# A nanobody against the C-P lyase protein PhnH

The target is PhnH, a protein of the phosphonate C-P lyase system in Hyphomicrobiales, and the binder is a nanobody of 116 residues. All structures and binding effects described here are computed predictions, not measurements.

Target sequence: MTADLVPPAFRDPVHDSQSAFRRLLRALSRPGTPVSLPGPAQPPAPMGGPLAAIALTLADTDCPIWLDGALSTEPVRRYLHFHTNAPQVADTKAAAIALIGDAGRLAPIGGFHPGEAAYPDRSTTLVLQVPALTGGPTVRLCGPGIETTASFAPRGLPDWFWAAWRENAARYPLGVDIFLTDDRDVVGLPRSTKVEAP

Starting nanobody: QVQLQESGGGLVQPGGSLRLSCAASGDLDAISSMGWYRQSPGKQRELVATIGNDGSTKHVYSVKGRFTISRENAKNAWYLQMNSLKPEDTGVYYCHALLYLRPSSWGQGTQVTVSS

Co-folded model of the target and the binder:
């Protein structure tokens, strides 16, 4: 497989990766607040720009990637292999990063790696591509990086998502961290973020 | 890039008390939580206590009621107050910072010896 058959990654890989990394940190430090995240020009469908940007920024040879059914296609696998050389794994517990192209078919959060007592940083980071970060059912978020509460209303999450997130947050300092993306922006949900009960 | 420096270790008799300190510098906004771990001779490093950015704490069963983790925001410092010390508490105590998107940062450790 030649480079001419694989869509390009970042236009300026060093500077664009550094910029994306800082934007991801901002998203995690200010949970629920959208942050613009420019991606590569034409990632293979169904990858959106922000999801591709996260993968290109965070994944490398030491970072096993799990792909959901929507993203586990030959063009996407080839793209990630060519640009990141990250191992692609079938076991959700082995994933350092999980890329979810269809948030409506999200595998249970508890099936990913929550970290270990001695190494809580060894958890899976989930990246959930949603149809929109606004216009869905509203939840209230609180915790570090949120002054009082923040409203968040993503579309396309399964009905069980917020109940599972409350269980994840209760495992602190263990648990997974999540990025939600649409076609432009990213929102961070670090494991420390709490969602208020309905 | 968070740097951690522990202090406050030493030799103490059983039943005594000791206060460990951890000073943090660098990119402190990257810190998700702080903790104390210990490594006894011949054993693996184990969690002792954690404190989140919201001030919530967790302590492992073996130290609950005897040890207290706390923070002093003005000094970017974290503490482990250790009371009612036992010989099995002997070990090297490490300050630990859980960081967003990065591997954890560890201090170099401070020795605590509980012996008559």
């Amino acid at each position: 497989m030649t480079a001419d058959l694989v869509p390009p990654a970042f236009r300026d890989p060093v500077h664009d990766s550094q910029s994306a990394f800082r934007r991801l940190l901002r998203a995690l430090s200010r949970p629920g607040t959208p942050v613009s995240l420019p991606g590569p020009a034409q990632p293979p469908a169904p990858m959106g720009g922000p999801l591709a940007a996260i993968a290109l920024t965070l994944a490398d040879t030491d970072c096993p990637i799990w792909l959901d059914g929507a993203l586990s296609t030959e063009p996407v696998r080839r793209y990630l292999h060519f640009h990141t050389n990250a191992p692609q794994v079938a076991d959700t517990k082995a994933a350092a990063i999980a890329l979810i192209g269809d948030a409506g078919r999200l595998a249970p959060i508890g099936g990913f790696h929550p970290g270990e007592a001695a190494y809580p940083d060894r958890s899976t980071t989930l990246v959930l591509q949603v149809p929109a970060l606004t216009g869905g059912p509203t939840v209230r978020l609180c915790g570090p990086g949120i002054e009082t509460t923040a409203s968040f209303a993503p579309r396309g999450l399964p009905d069980w998502f917020w109940a599972a997130w409350r269980e994840n947050a209760a495992r602190y300092p263990l648990g997974v961290d999540i990025f939600l993306t649409d076609d432009r922006d990213v929102v961070g949900l670090p494991r420390s973020t709490k969602v208020e009960a309905p | 890039q968070v740097q951690l420096q522990e202090s406050g270790g030493g030799l103490v008799q059983p039943g005594g008390s000791l206060r460990l300190s951890c000073a943090a510098s660098g990119d402190l906004d990257a810190i998700s939580s702080m903790g104390w771990y210990r490594q006894s001779p011949g054993k693996q490093r184990e969690l002792v206590a954690t404190i989140g950015n919201d001030g919530s704490t967790k302590h492992v069963y073996s130290v609950k009621g005897r040890f207290t983790i706390s923070r002093e925001n003005a000094k970017n410092a974290w503490y482990l107050q250790m009371n009612s010390l036992k010989p099995e508490d002997t070990g090297v105590y490490y300050c630990h910072a859980l960081l967003y998107l990065r591997p954890s940062s560890w201090g170099q450790g401070t020795q605590v010896t509980v012996s008559s």

Residues are numbered sequentially along each chain, without an antibody numbering scheme. In the starting design, the nanobody's CDR3 loop lays Tyr100 and Leu101 against a hydrophobic patch that includes the target's helical residues Phe21, Leu24, Leu25 and Leu28. His96, Leu98 and Ser104 of the same loop meet the target loop around Pro120 and Asp121. Ser32 and Ser33 of CDR1 and Lys58 of CDR2 form hydrogen bonds with target Tyr172, while Asp54 of CDR2 makes a salt bridge with target Lys194.

Each trial edits the template, meaning the best design so far, and is compared with it.

Trial 1. A30L enlarges a CDR1 alanine that has no steady contact with the target. The edit is predicted to strengthen binding and enters the template. Leu30 packs against target Phe21 and Leu25, probably burying more of the hydrophobic patch that CDR3 already uses. Elsewhere, binder Leu47 reaches target Pro173, while Ser32 and Tyr37 lose their hydrogen bonds to the target and Ser33 loses its packing against Tyr172.

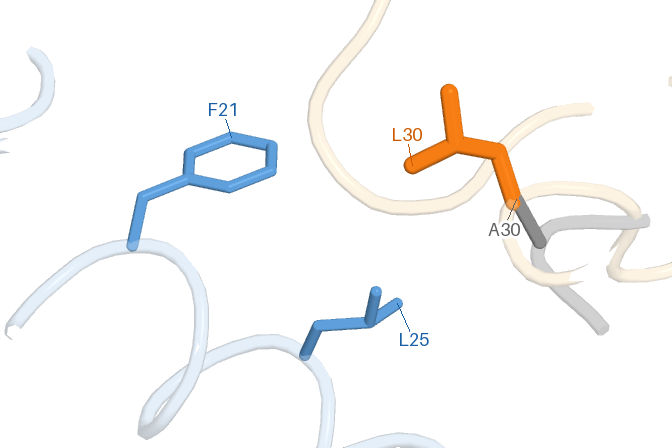
A30L beside target Phe21 and Leu25, with the old side chain gray, the new one orange and the target's residues blue. In every panel, a dashed line is a polar contact in that particular model; some don't hold up in repeat predictions, and the text doesn't count them.

Trial 2. S33R replaces the CDR1 serine that hydrogen-bonds to target Tyr172. The variant ranks far lower and is discarded. Arginine keeps a hydrogen bond and adds packing against the tyrosine, but two CDR3 contacts disappear: Leu98 with target Arg191, and Tyr100 with target Ser29. The long side chain may fit only at the expense of neighboring contacts.

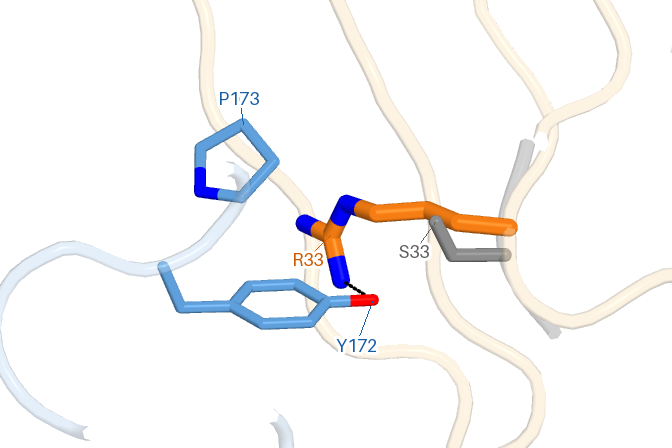
S33R with target Tyr172 and Pro173.

Trial 3. H96M alters a CDR3 histidine that only grazes target Pro120. Predicted binding weakens, so histidine stays. Methionine touches the proline just as lightly, and binder Leu98 loses target Arg191. The flexible chain adds nothing at the interface and may support the loop less well than the ring.

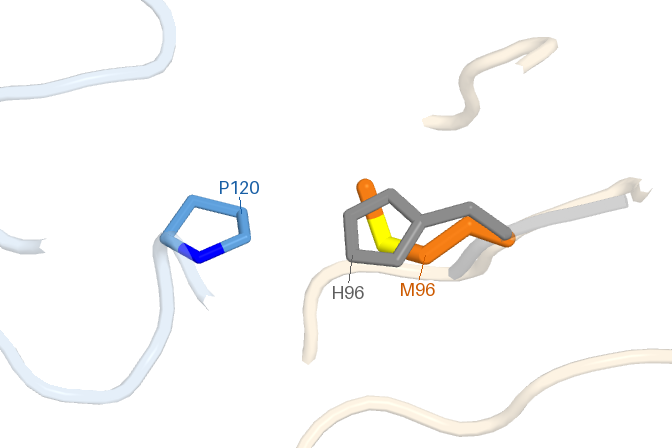
H96M next to target Pro120.

Trial 4. S33Q puts a neutral amide in place of the serine bonded to target Tyr172. This is expected to reduce affinity, and the template stands. Glutamine both hydrogen-bonds to the tyrosine and packs against it, while binder Leu98 again parts from target Arg191. Since glutamine is uncharged, size looks like a better explanation than charge at this position.

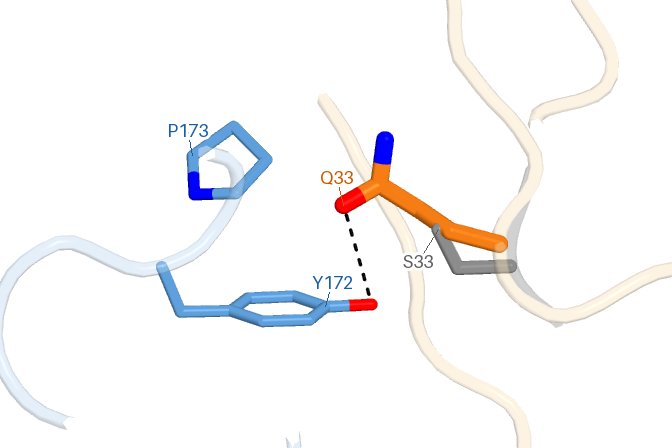
S33Q with target Tyr172 and Pro173.

Trial 5. G55D adds an acidic side chain at a CDR2 glycine with no lasting target contact. The design ranks about level with the template, which is retained. Asp55 finds no partner either, so the position seems to tolerate a charge without making use of it.

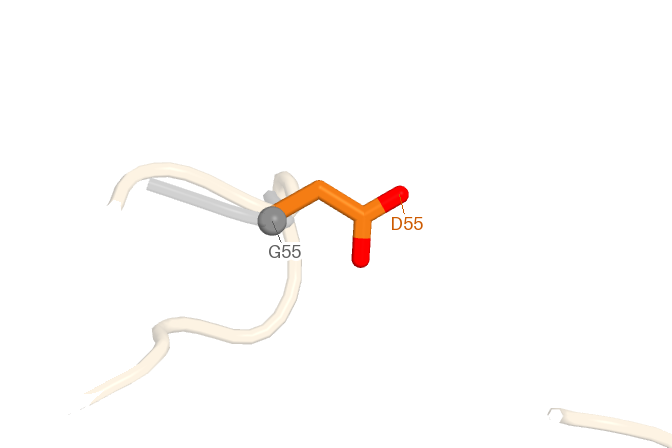
G55D, with no target residue near enough to be drawn.

Trial 6. P103A removes a CDR3 proline that brushes target Asp121. The change is predicted to weaken binding greatly and is dropped. Alanine makes the same faint contact, but its surroundings rearrange. Binder Arg102 leaves target Phe21 for target Ala96 and the backbone of Ser123, and binder His96 settles against Pro120. Binder Leu30 also loses Phe21, and Asp54 loses Pro144. Proline restricts the backbone, so its likely role is to hold CDR3 in shape.

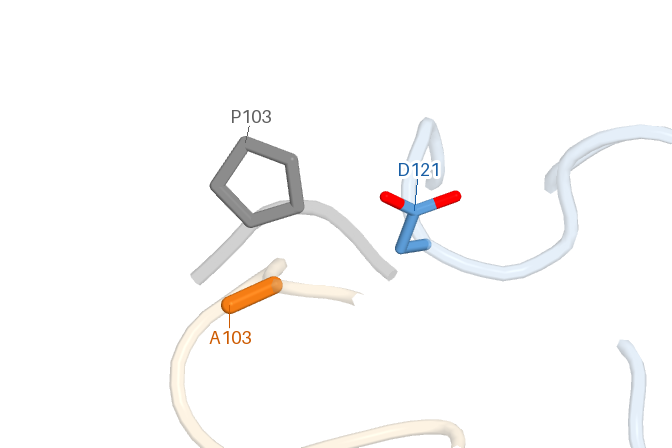
P103A beside target Asp121.

Trial 7. S33M exchanges the serine that hydrogen-bonds to target Tyr172 for a long nonpolar residue. The result ranks lower, and serine remains. Methionine packs against the tyrosine without the hydrogen bond, and binder Leu98 loses target Arg191. Hydrophobic bulk apparently suits this spot no better than polar bulk.

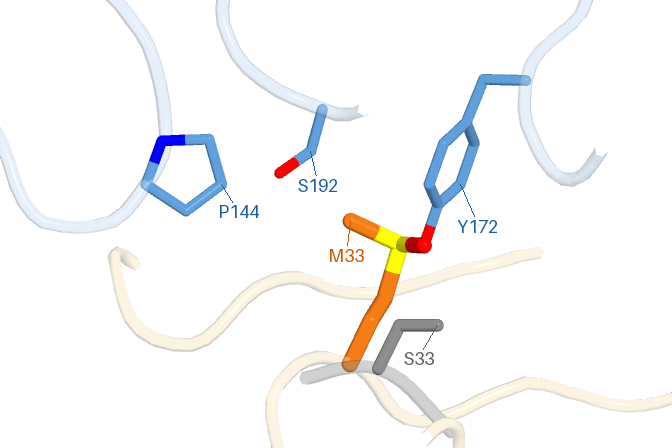
S33M among target Pro144, Tyr172 and Ser192.

Trial 8. S32R changes a CDR1 serine that makes no steady target contact in the template. Expected affinity falls, and the edit is set aside. Arg32 forms a salt bridge with target Asp177, but it also approaches target Arg191, which loses its contact with binder Leu98. Repulsion between the two arginines plausibly outweighs the new ion pair.

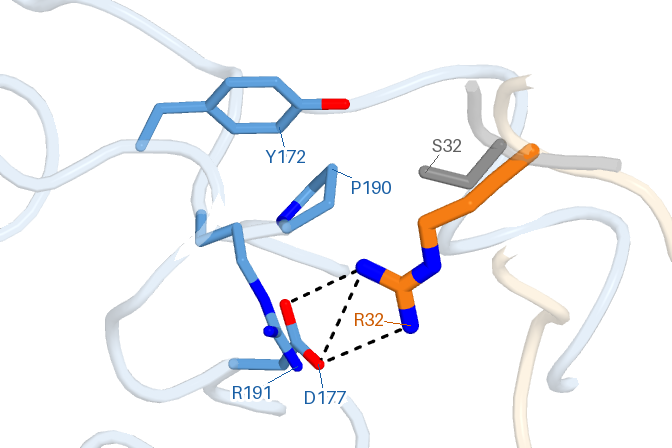
S32R with target Tyr172, Asp177, Pro190 and Arg191.

Trial 9. S33E places an acid where serine hydrogen-bonds to target Tyr172. It is predicted to weaken binding and is not kept. Glutamate bonds to the tyrosine and packs against it, but binder Lys58 loses its hydrogen bond to that residue's backbone, and Leu98 loses target Arg191. Positive, neutral and negative replacements have now all ranked below serine, which points to their shared extra length.

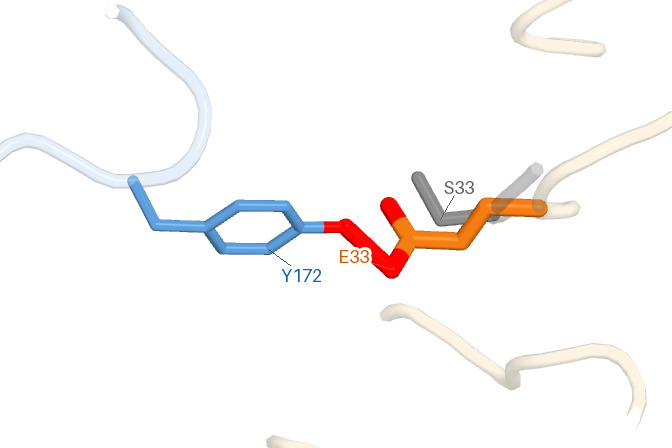
S33E beside target Tyr172.

Trial 10. D54V replaces a CDR2 aspartate that, in the template, rests against target Pro144. The variant ranks lower, leaving the template unchanged. Valine rests against the same proline, so the contacts do not explain the difference. The missing charge may matter, since this aspartate paired with target Lys194 in the starting design.

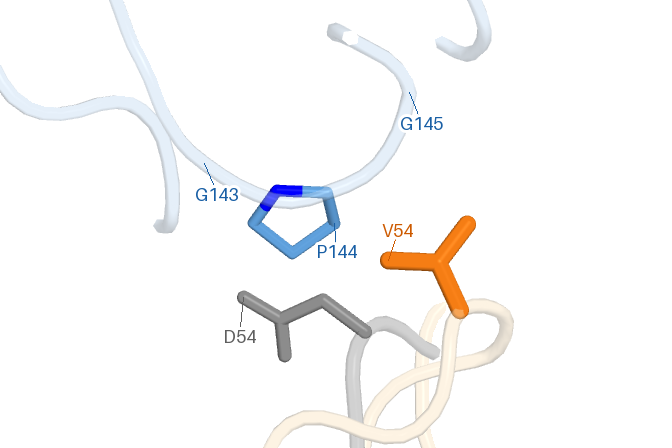
D54V along target Gly143, Pro144 and Gly145.

Trial 11. L101F enlarges the CDR3 leucine that sits among target Phe21, Leu24, Leu28, Leu58 and Phe179. This is expected to reduce affinity sharply, so leucine is retained. Phenylalanine touches all of these residues and Leu25 too, while neighboring binder Tyr100 loses target Ser29. The pocket probably matches leucine's branched shape and takes a broad, rigid ring only with strain. More contacts need not mean a better fit.

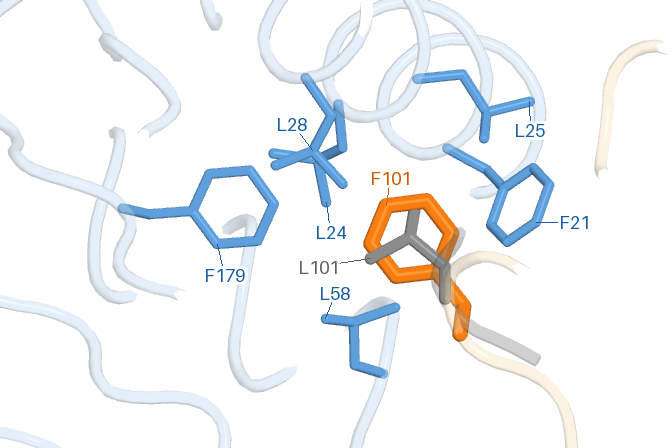
L101F amid target Phe21, Leu24, Leu25, Leu28, Leu58 and Phe179.

Trial 12. D54N turns the aspartate lying against target Pro144 into its amide. Binding is predicted to weaken, and aspartate stays. Asparagine preserves the proline contact and nearly the same shape, which makes the loss of negative charge a more convincing explanation.

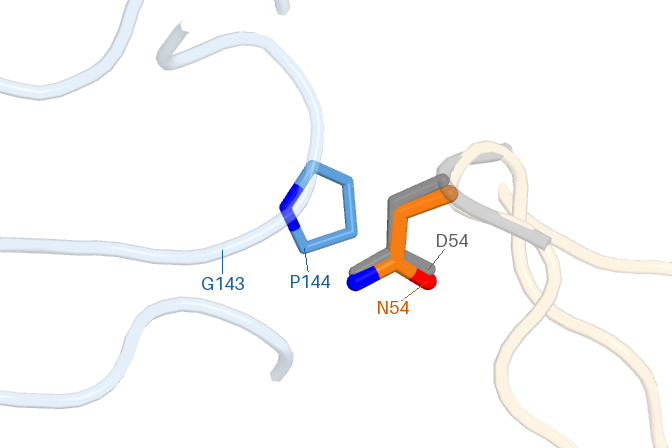
D54N with target Gly143 and Pro144.

Trial 13. D54T gives the same position beside target Pro144 a branched side chain with a hydroxyl. This design ranks lower and is not carried forward. Threonine holds the proline contact, binder Thr50 gains target Tyr172, and Leu98 loses target Arg191. Every replacement tried here is neutral, consistent with a preference for an acid near target Lys194, although the template shows no steady salt bridge from Asp54.

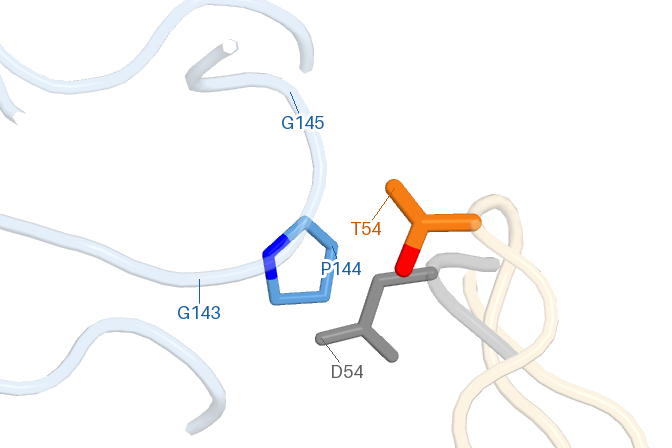
D54T along target Gly143, Pro144 and Gly145.

Trial 14. R102H shortens the CDR3 arginine that leans on target Phe21. The edit is expected to reduce affinity and is discarded. Histidine still touches Phe21, but binder Leu30 no longer does. Arginine's long, flexible chain may let the two binder residues share that ring more easily.

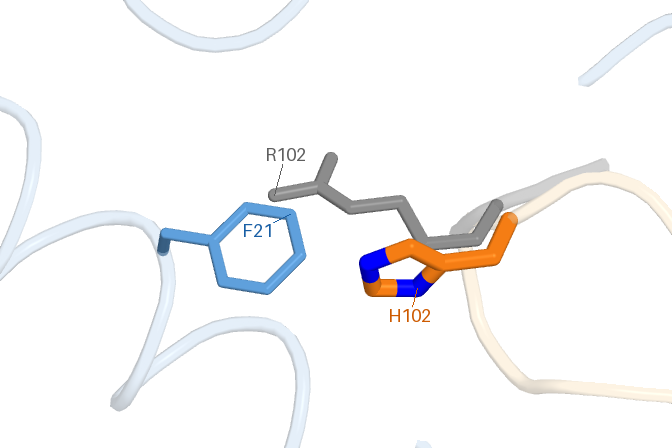
R102H against target Phe21.

Trial 15. S56D introduces an acid at a CDR2 serine with no steady hold on the target. The design ranks higher and becomes the template, now carrying A30L+S56D. Asp56 forms a salt bridge with target Lys194, the likely source of the gain. The same side chain at adjacent position 55 found no partner, so placement appears to count for more than net charge.

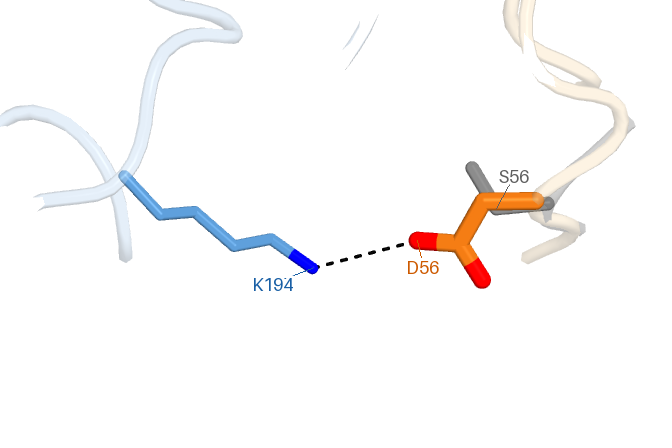
S56D beside target Lys194.

Trial 16. G52L adds a side chain at a CDR2 glycine that lacks any steady target contact. It is predicted to strengthen binding greatly and joins the template. Leu52 packs against target Pro144, Tyr172 and Ser192, and binder Ser33 regains its packing against Tyr172. Leucine probably fills a gap left by glycine, burying surface between separate target loops without displacing existing contacts.

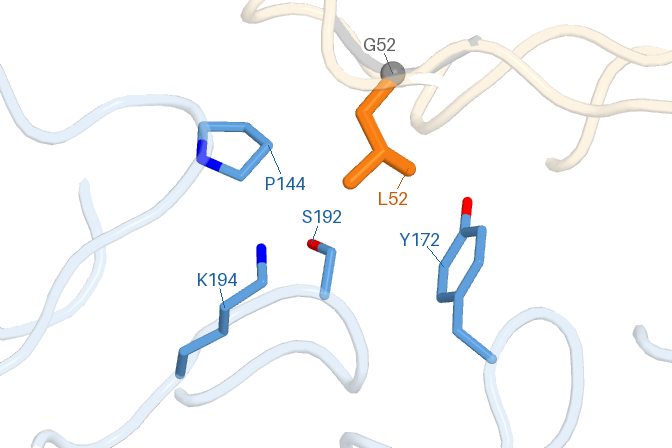
G52L among target Pro144, Tyr172, Ser192 and Lys194.

Trial 17. S33R is tried on the updated template, where serine both hydrogen-bonds to target Tyr172 and packs against it. The variant ranks far lower and is dropped. Arginine keeps the packing but not the hydrogen bond. Binder Ser104 gains a hydrogen bond to target Asp121, but Tyr37 loses target Pro120, and Leu47 and Thr50 both lose Pro173. Again the likely problem is bulk, which may shift the nanobody's seating.

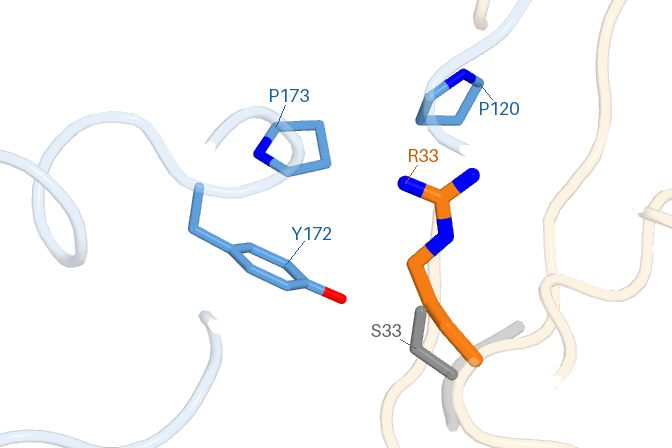
S33R with target Pro120, Tyr172 and Pro173.

The best design overall is that of trial 16, carrying A30L+G52L+S56D. It ranks far higher than the start, and its interface is predicted with confidence.

Final nanobody: QVQLQESGGGLVQPGGSLRLSCAASGDLDLISSMGWYRQSPGKQRELVATILNDGDTKHVYSVKGRFTISRENAKNAWYLQMNSLKPEDTGVYYCHALLYLRPSSWGQGTQVTVSS

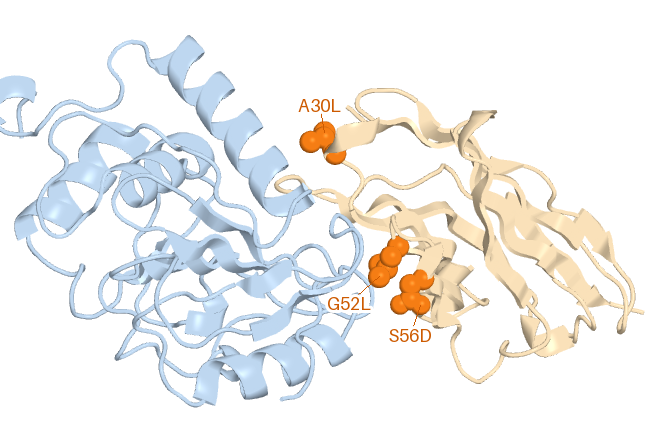
The final complex, with the target pale blue, the binder pale orange and the side chains that differ from the start as orange spheres.

## What the target wants from a binder

On the target's hydrophobic patch, the predictions favor leucine at binder position 101 and another at position 30 to cover Phe21 and Leu25. Arg102 and Pro103 are preferred to the replacements tried, the proline probably for loop shape, and His96 is preferred to methionine. Binder Tyr100 also covers the patch, and Leu98 and Ser104 hold the target loop around Asp121, though none of these three was varied.

Around target Tyr172 and Pro144, the predictions favor leucine at binder position 52 and a small serine at 33 that keeps its hydrogen bond. Near target Lys194, they favor aspartates at binder positions 54 and 56, while an acid at 55 makes little difference.

They disfavor long side chains at binder position 33, phenylalanine at 101, neutral residues at 54, and an arginine at 32 that approaches target Arg191. The predicted gains all come from small residues with no steady contact that are replaced by side chains complementing the nearby target surface.